A patch of exposed leucines and a tryptophan, bordered by charged side chains and loop backbone, poses a double problem. A binder must shield the nonpolar surface from water without stranding the polar groups around it. Here that patch belongs to a bacterial Pleckstrin homology domain-containing protein, and the binder is a helical miniprotein of 84 residues.

Target sequence: MRNKLSIENNNLIVEPQGLDKLWSLKNKLVIPLNHIAGATLDNTILFDKKGLRSPGTAALGYYAGSFHYNNEINFYNAKKGSDIIVIQLKGEHYNRLVLSVDNPHEWVDKINNL

Starting binder: MLQEFYNRLKEIAEEHKDDIREQLDAAYAELLEFDENYGFAGYPGLKKFLEILKELMEEDDNLDDEEHEEIIKILFYHVEDALQ

In silico complex, binder last:
Amino acid sequence: MRNKLSIENNNLIVEPQGLDKLWSLKNKLVIPLNHIAGATLDNTILFDKKGLRSPGTAALGYYAGSFHYNNEINFYNAKKGSDIIVIQLKGEHYNRLVLSVDNPHEWVDKINNL
Amino acid sequence: MLQEFYNRLKEIAEEHKDDIREQLDAAYAELLEFDENYGFAGYPGLKKFLEILKELMEEDDNLDDEEHEEIIKILFYHVEDALQ
């Protein structure tokens, strides 16, 4: 498990696990549910070179931290070959969260039916 | 200042090439000294890195050699990113 997800007090909690906190520079992210526009499962998003080139970690298919693209800041903690979800945000510092998660379909359904 | 810190980290890596635990201890000491003397206000990524690392070093002293090596790798990554 690379990211632990939970919902508490009308917030989505995203917690990078172990040393991923140091790679991503985040202990956790706390996002109000009404700032979430939706979620999708996208296991191929990390293969898009145009969407993945910004300042950040790109080692052996692992991407972590903040990435700049088209005047937007996106948060990554995801690895190629894992189950990856994209969470679209509104009114937040980050435009999107790109996360390797367990039970990706369950989380996409849960987030989209909030 | 940050360039001199980076040069010192490279010296520490070479000086402690065969002892990854001493290497991290020395690098951590340099991080604490830099923060005390200059602060990381101009380097928010490194400020956050140090905050997280302090918690890790104080709460969990069961890190194995591979984890020590990875933490050093992460530190170099963030310092190099901050220098660009």

The target presents L19, K21, L22 and W23 on a helix, L25, K26, N27, G56 and T57 in loops, and R53 and P55 on strand structure. The binder meets this site with helices 3 and 4. All structures and binding effects described here are computed rather than measured.

## Candidate 1: L56->M and K73->F

The predicted effect of pairing L56->M with K73->F is unfavorable. On helix 3, L56 only grazes the target's L19 and L22, whereas methionine rests against L22. On helix 4, phenylalanine lies against the target's W23, as lysine did. These contacts do not explain the loss, and neither swap can be blamed separately.

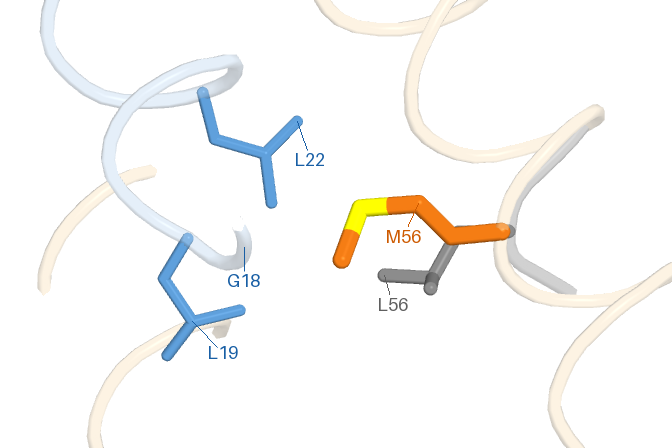
L56->M beside the target's G18, L19 and L22, with the old side chain gray, the new one orange and target residues blue. The close-ups each come from a single predicted structure, whose polar contacts are dashed; the description keeps to bonds found in a majority of the models.

## Candidate 2: D35->E

For D35->E, the model expects binding to fall. The swap lengthens an acidic side chain on helix 2, where neither version makes lasting contact with the target. The interface offers no explanation.

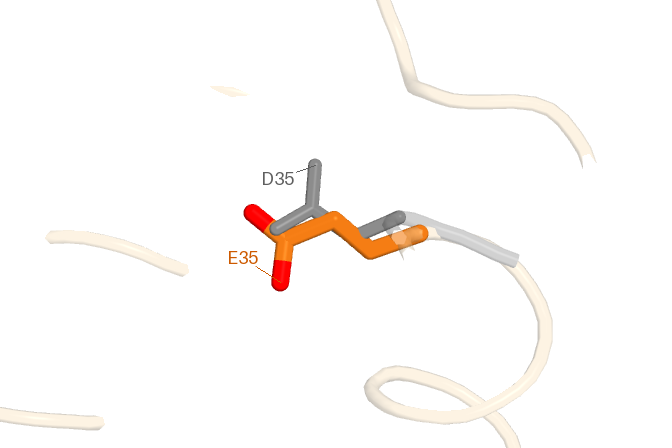
D35->E, with no target residue close enough to draw.

## Candidate 3: L53->I and I74->F

Together, L53->I and I74->F amount to a large predicted loss. The binder's L53, on helix 3, skims the target's L22, while I74, on helix 4, nestles against L22 and W23. After the swaps, the complex cannot be modelled reliably. An aromatic ring may crowd this patch, or the branching of isoleucine may disturb helix 3.

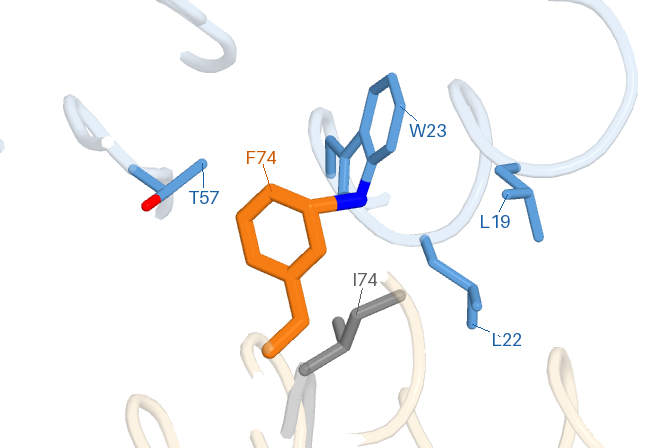
I74->F with the target's L19, L22, W23 and T57.

## Candidate 4: D81->M

With D81->M, predicted binding suffers. This helix 4 aspartate has no stable partner in the starting complex, and methionine merely brushes the target's S54. A nonpolar chain probably gains little when so little of it is covered.

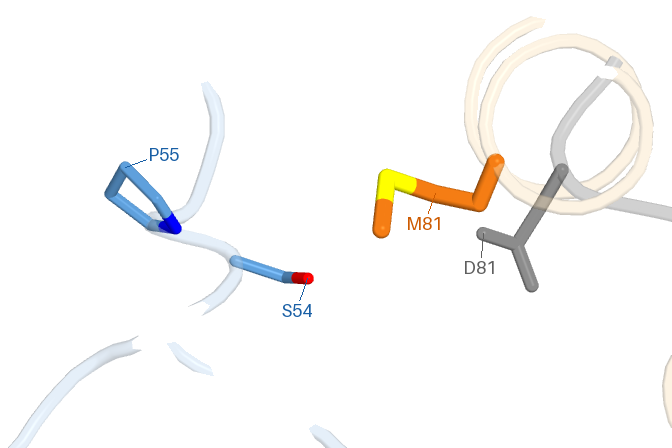
D81->M near the target's S54 and P55.

## Candidate 5: G45->A

Introducing G45->A lowers the binder's predicted affinity. Glycine on helix 3 lightly touches the target's L25, while alanine sets its methyl group against P55. Alanine usually suits a helix, but here even a methyl may hinder close approach.

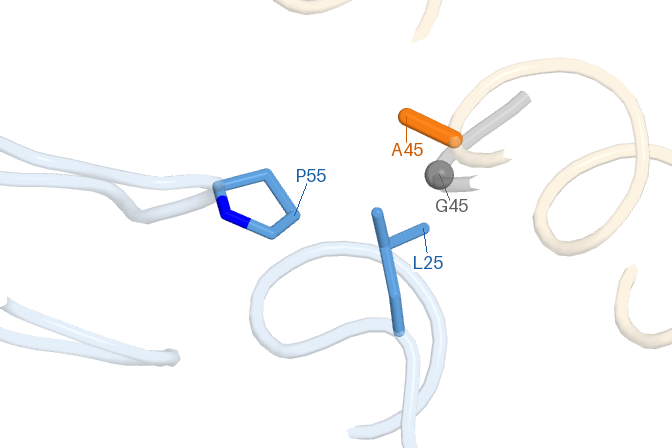
G45->A beside the target's L25 and P55.

## Candidate 6: L53->Y

The computed verdict on L53->Y is unfavorable. Tyrosine meets the target's L22 more fully than leucine does, but the binder's F49 loses its hold on the target's L25. The larger ring plausibly buys its contact by unsettling a neighbor on helix 3.

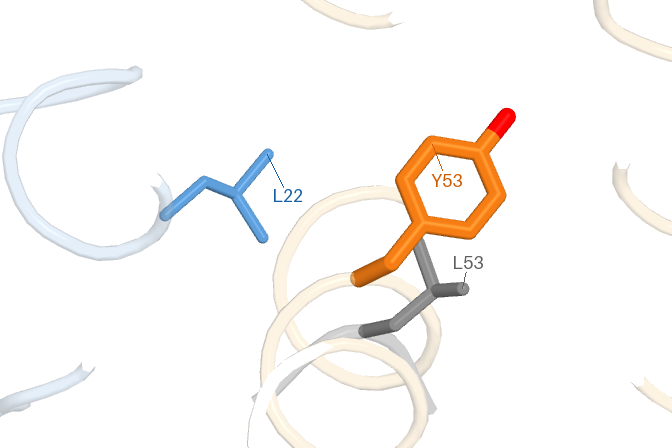
L53->Y next to the target's L22.

## Candidate 7: K48->R and Y77->F

For K48->R with Y77->F, binding is expected to fall sharply. Arginine on helix 3 lies along the target's L25, as lysine did. On helix 4, Y77 contacts the target's W23, G56 and T57 and hydrogen-bonds to the T57 backbone. Phenylalanine, lacking the hydroxyl, keeps only W23. The lost loop contacts are a plausible cause, though this pair alone cannot apportion the damage.

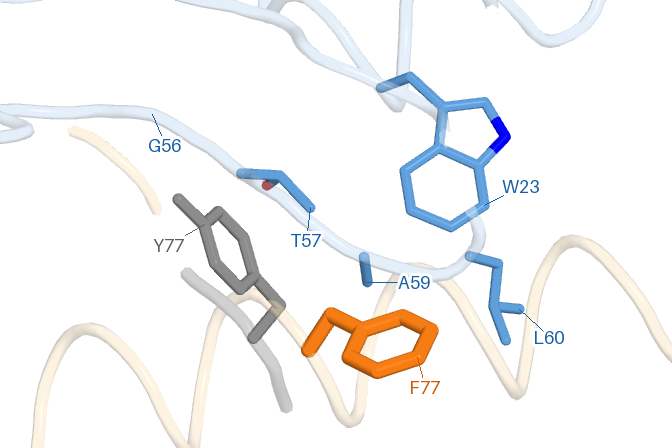
Y77->F with the target's W23, G56, T57, A59 and L60.

## Candidate 8: G45->A and D81->M

Combining G45->A with D81->M is a loss for modelled binding. Alanine now only grazes the target's L25 and P55, and methionine goes from aspartate's lack of contact to a glancing touch on the target's R53. Each swap is unfavorable alone, and neither rescues the other.

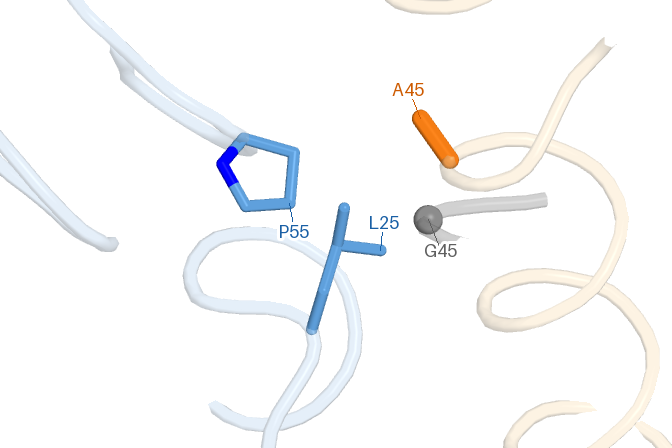
G45->A alongside the target's L25 and P55.

## Candidate 9: L53->A and I74->L

Under L53->A and I74->L, predicted binding suffers severely. No trustworthy arrangement of the complex emerges, so the new contacts are unknown. Alanine shortens a side chain bordering the target's L22, and leucine moves the branch point of one fitted against L22 and W23. Either could spoil the fit, even though both remain nonpolar.

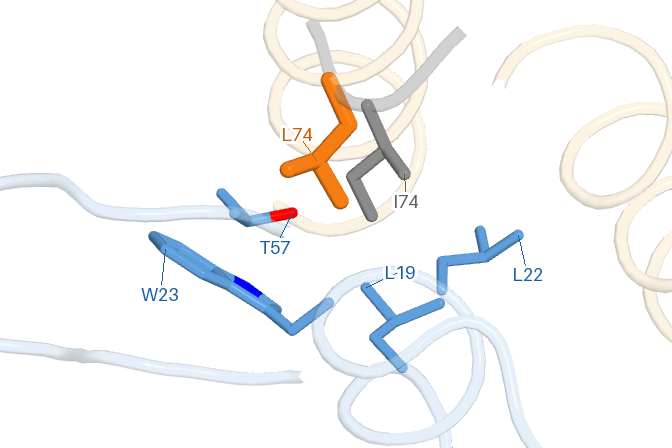
I74->L with the target's L19, L22, W23 and T57.

## Candidate 10: E55->K

Reversing a helix 3 charge with E55->K lowers predicted affinity. Glutamate's faint contact with the target's N27 disappears. Since the target carries K21 and K26 along this stretch, a positive charge may be less welcome than a negative one.

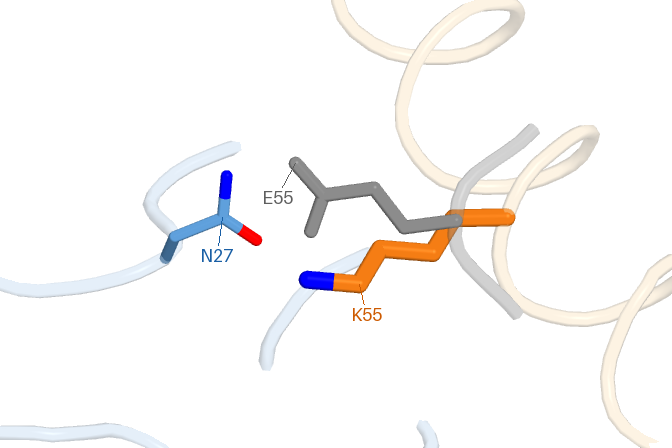
E55->K near the target's N27.

## Candidate 11: Y77->F

Evaluated alone, Y77->F receives an unfavorable prediction. The ring keeps the target's W23 and G56 but gives up T57 and its backbone hydrogen bond, and the binder's I52 slips off the target's K26. A wholly nonpolar tip seems ill suited to this loop. The loss is smaller than in candidate 7, suggesting that K48->R adds a cost there.

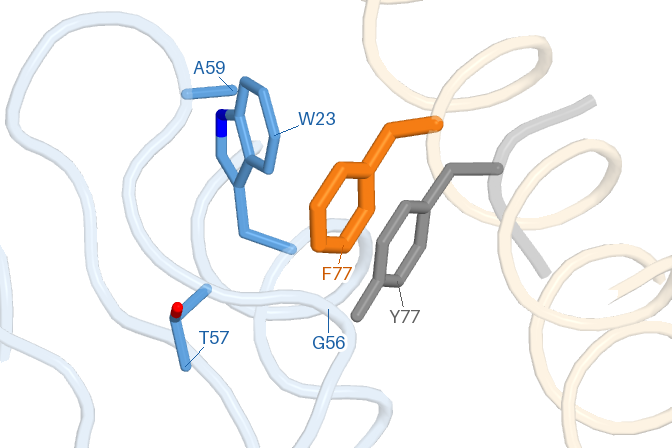
Y77->F beside the target's W23, G56, T57 and A59.

## Candidate 12: E55->D

For E55->D, the model expects binding to rise. Aspartate touches the target's N27 just as lightly as glutamate does, so the contacts do not account for the gain. A shorter, less flexible acid may sit better near the target's lysines, which would also fit the result for E55->K. This becomes the best design so far, and D55 is carried forward.

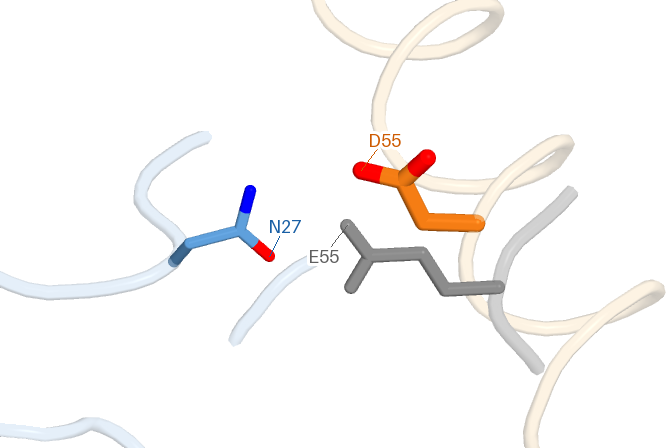
E55->D near the target's N27.

## Candidate 13: N7->D

Added to the D55 design, N7->D is a predicted loss. Neither the amide nor the acid on helix 1 engages the target consistently. Any effect is presumably indirect, and the contacts do not reveal it.

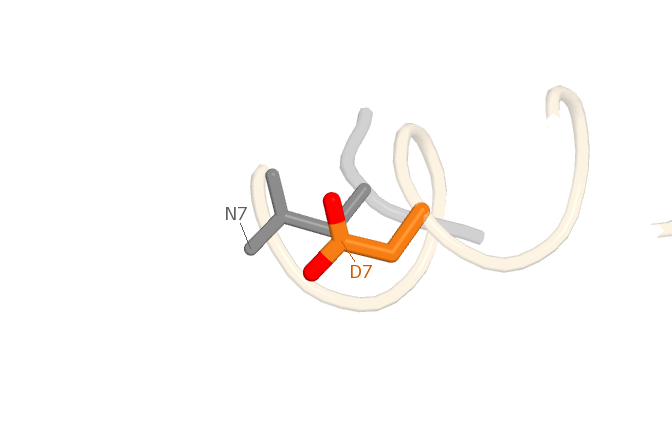
N7->D, with no target residue near enough to show.

## Candidate 14: K48->Q and L56->M

With K48->Q and L56->M, predicted binding improves. Glutamine preserves lysine's contact with the target's L25 while removing a positive charge near a lysine-rich surface. Flexible methionine settles across the target's L19, K21 and L22, where leucine only skimmed L19 and L22, although the binder's L53 loses its contact with L22.

Better coverage and weaker repulsion are both plausible, but the credit belongs to the pair, especially as M56 also appears in the unfavorable candidate 1. Both swaps join D55 in the best design so far.

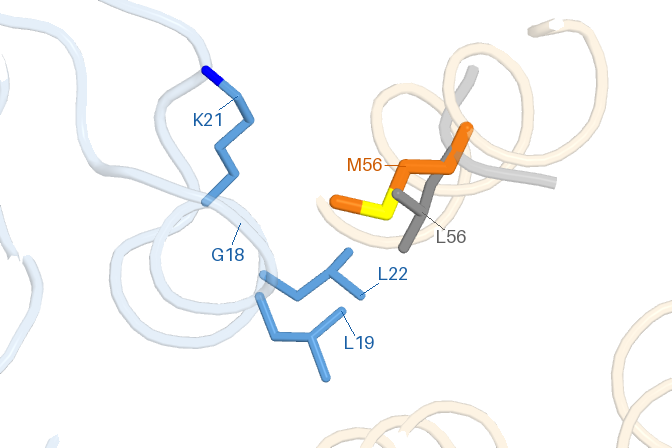
L56->M with the target's G18, L19, K21 and L22.

## Candidate 15: D81->M

Introducing D81->M into this updated binder leaves predicted affinity about the same, and the swap is not kept. D81 now forms a salt bridge with the target's R53, which methionine trades for a light touch on S54. Exposed ion pairs compete with water, so this one may be worth little. The contacts do not explain why the same swap costs more in candidate 4.

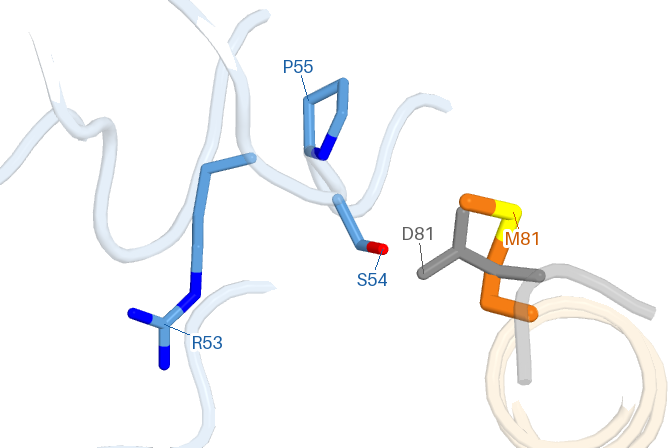
D81->M beside the target's R53, S54 and P55.

## Candidate 16: F49->W and I74->V

The prediction for F49->W with I74->V is strongly unfavorable. On helix 3, F49 covers the target's L22 and L25, while I74 covers L22 and W23. With one enlarged and the other shortened, no dependable binding geometry is found. Tryptophan may crowd the patch, or valine may leave a gap.

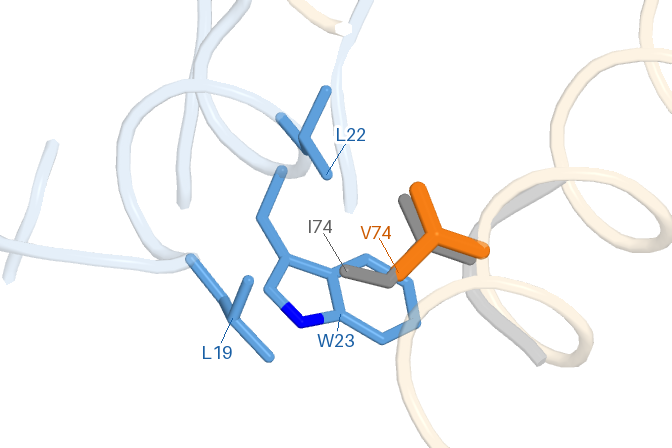
I74->V with the target's L19, L22 and W23.

## Candidate 17: D81->E

For D81->E, binding is expected to hold. Glutamate retains the salt bridge with the target's R53, whose long side chain can probably accommodate either acid. With no clear gain, D81 stays.

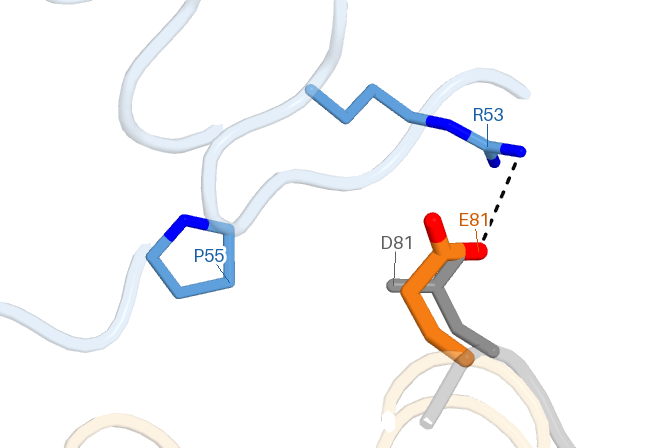
D81->E near the target's R53 and P55.

## Candidate 18: Y77->R

In the model, Y77->R makes little difference to binding. In the best design so far, tyrosine contacts the target's W23 and T57 and hydrogen-bonds to R53. Arginine retains only W23, perhaps because its flat, polar tip can lie on the indole while staying hydrated. That could distinguish it from phenylalanine, though the two are tried in different backgrounds. Y77 stays.

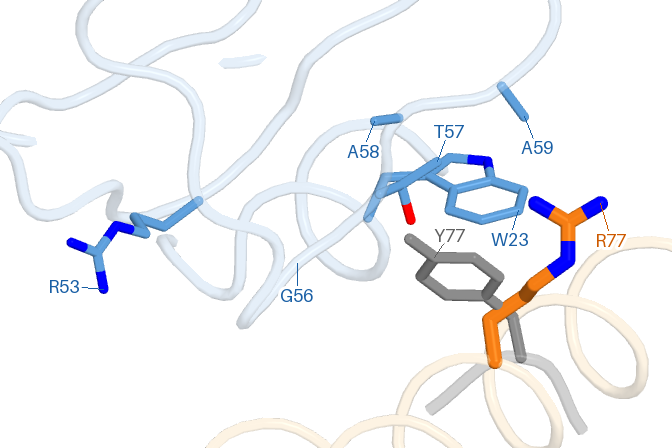
Y77->R with the target's W23, R53, G56, T57, A58 and A59.

## What this target wants

The best design overall is candidate 14, carrying K48->Q, E55->D and L56->M. It is predicted to bind far better than the starting binder, and its interface is modelled with confidence.

Final binder: MLQEFYNRLKEIAEEHKDDIREQLDAAYAELLEFDENYGFAGYPGLKQFLEILKDMMEEDDNLDDEEHEEIIKILFYHVEDALQ

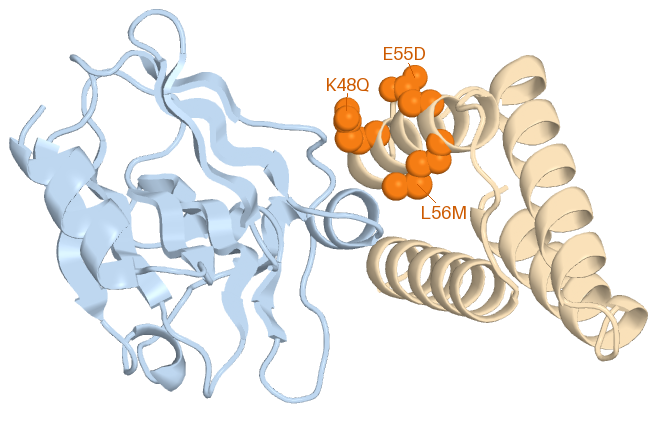
The final complex, with the target pale blue, the binder pale orange and side chains that differ from the start as orange spheres.

The predictions favor a closely fitted nonpolar cover over the target's L19, L22, W23 and L25, supplied by the binder's F49, I52, M56, I71 and I74. Isoleucine looks the safest choice at binder position 74: every candidate replacing it fares far worse, although each also carries a second swap.

Around that center, the modelled binder uses polar side chains that also offer surface for packing. Its Q48 lies on the target's L25 and its E67 on L19, while E70 hydrogen-bonds to W23 and H78 to the L22 backbone. Binder position 77 appears to need a side chain that covers W23 and has a polar tip, whether tyrosine or arginine. Position 55 favors aspartate, and Q48 is supported in combination with M56. Either acid at position 81 pairs with the target's R53, but that bridge seems dispensable.

The predictions argue against a methyl group at binder position 45, tyrosine at 53, lysine at 55 and phenylalanine at 77, and probably arginine at 48. Above all, they favor preserving the shapes fitted around the target's L22 and W23, where being nonpolar does not appear to be enough.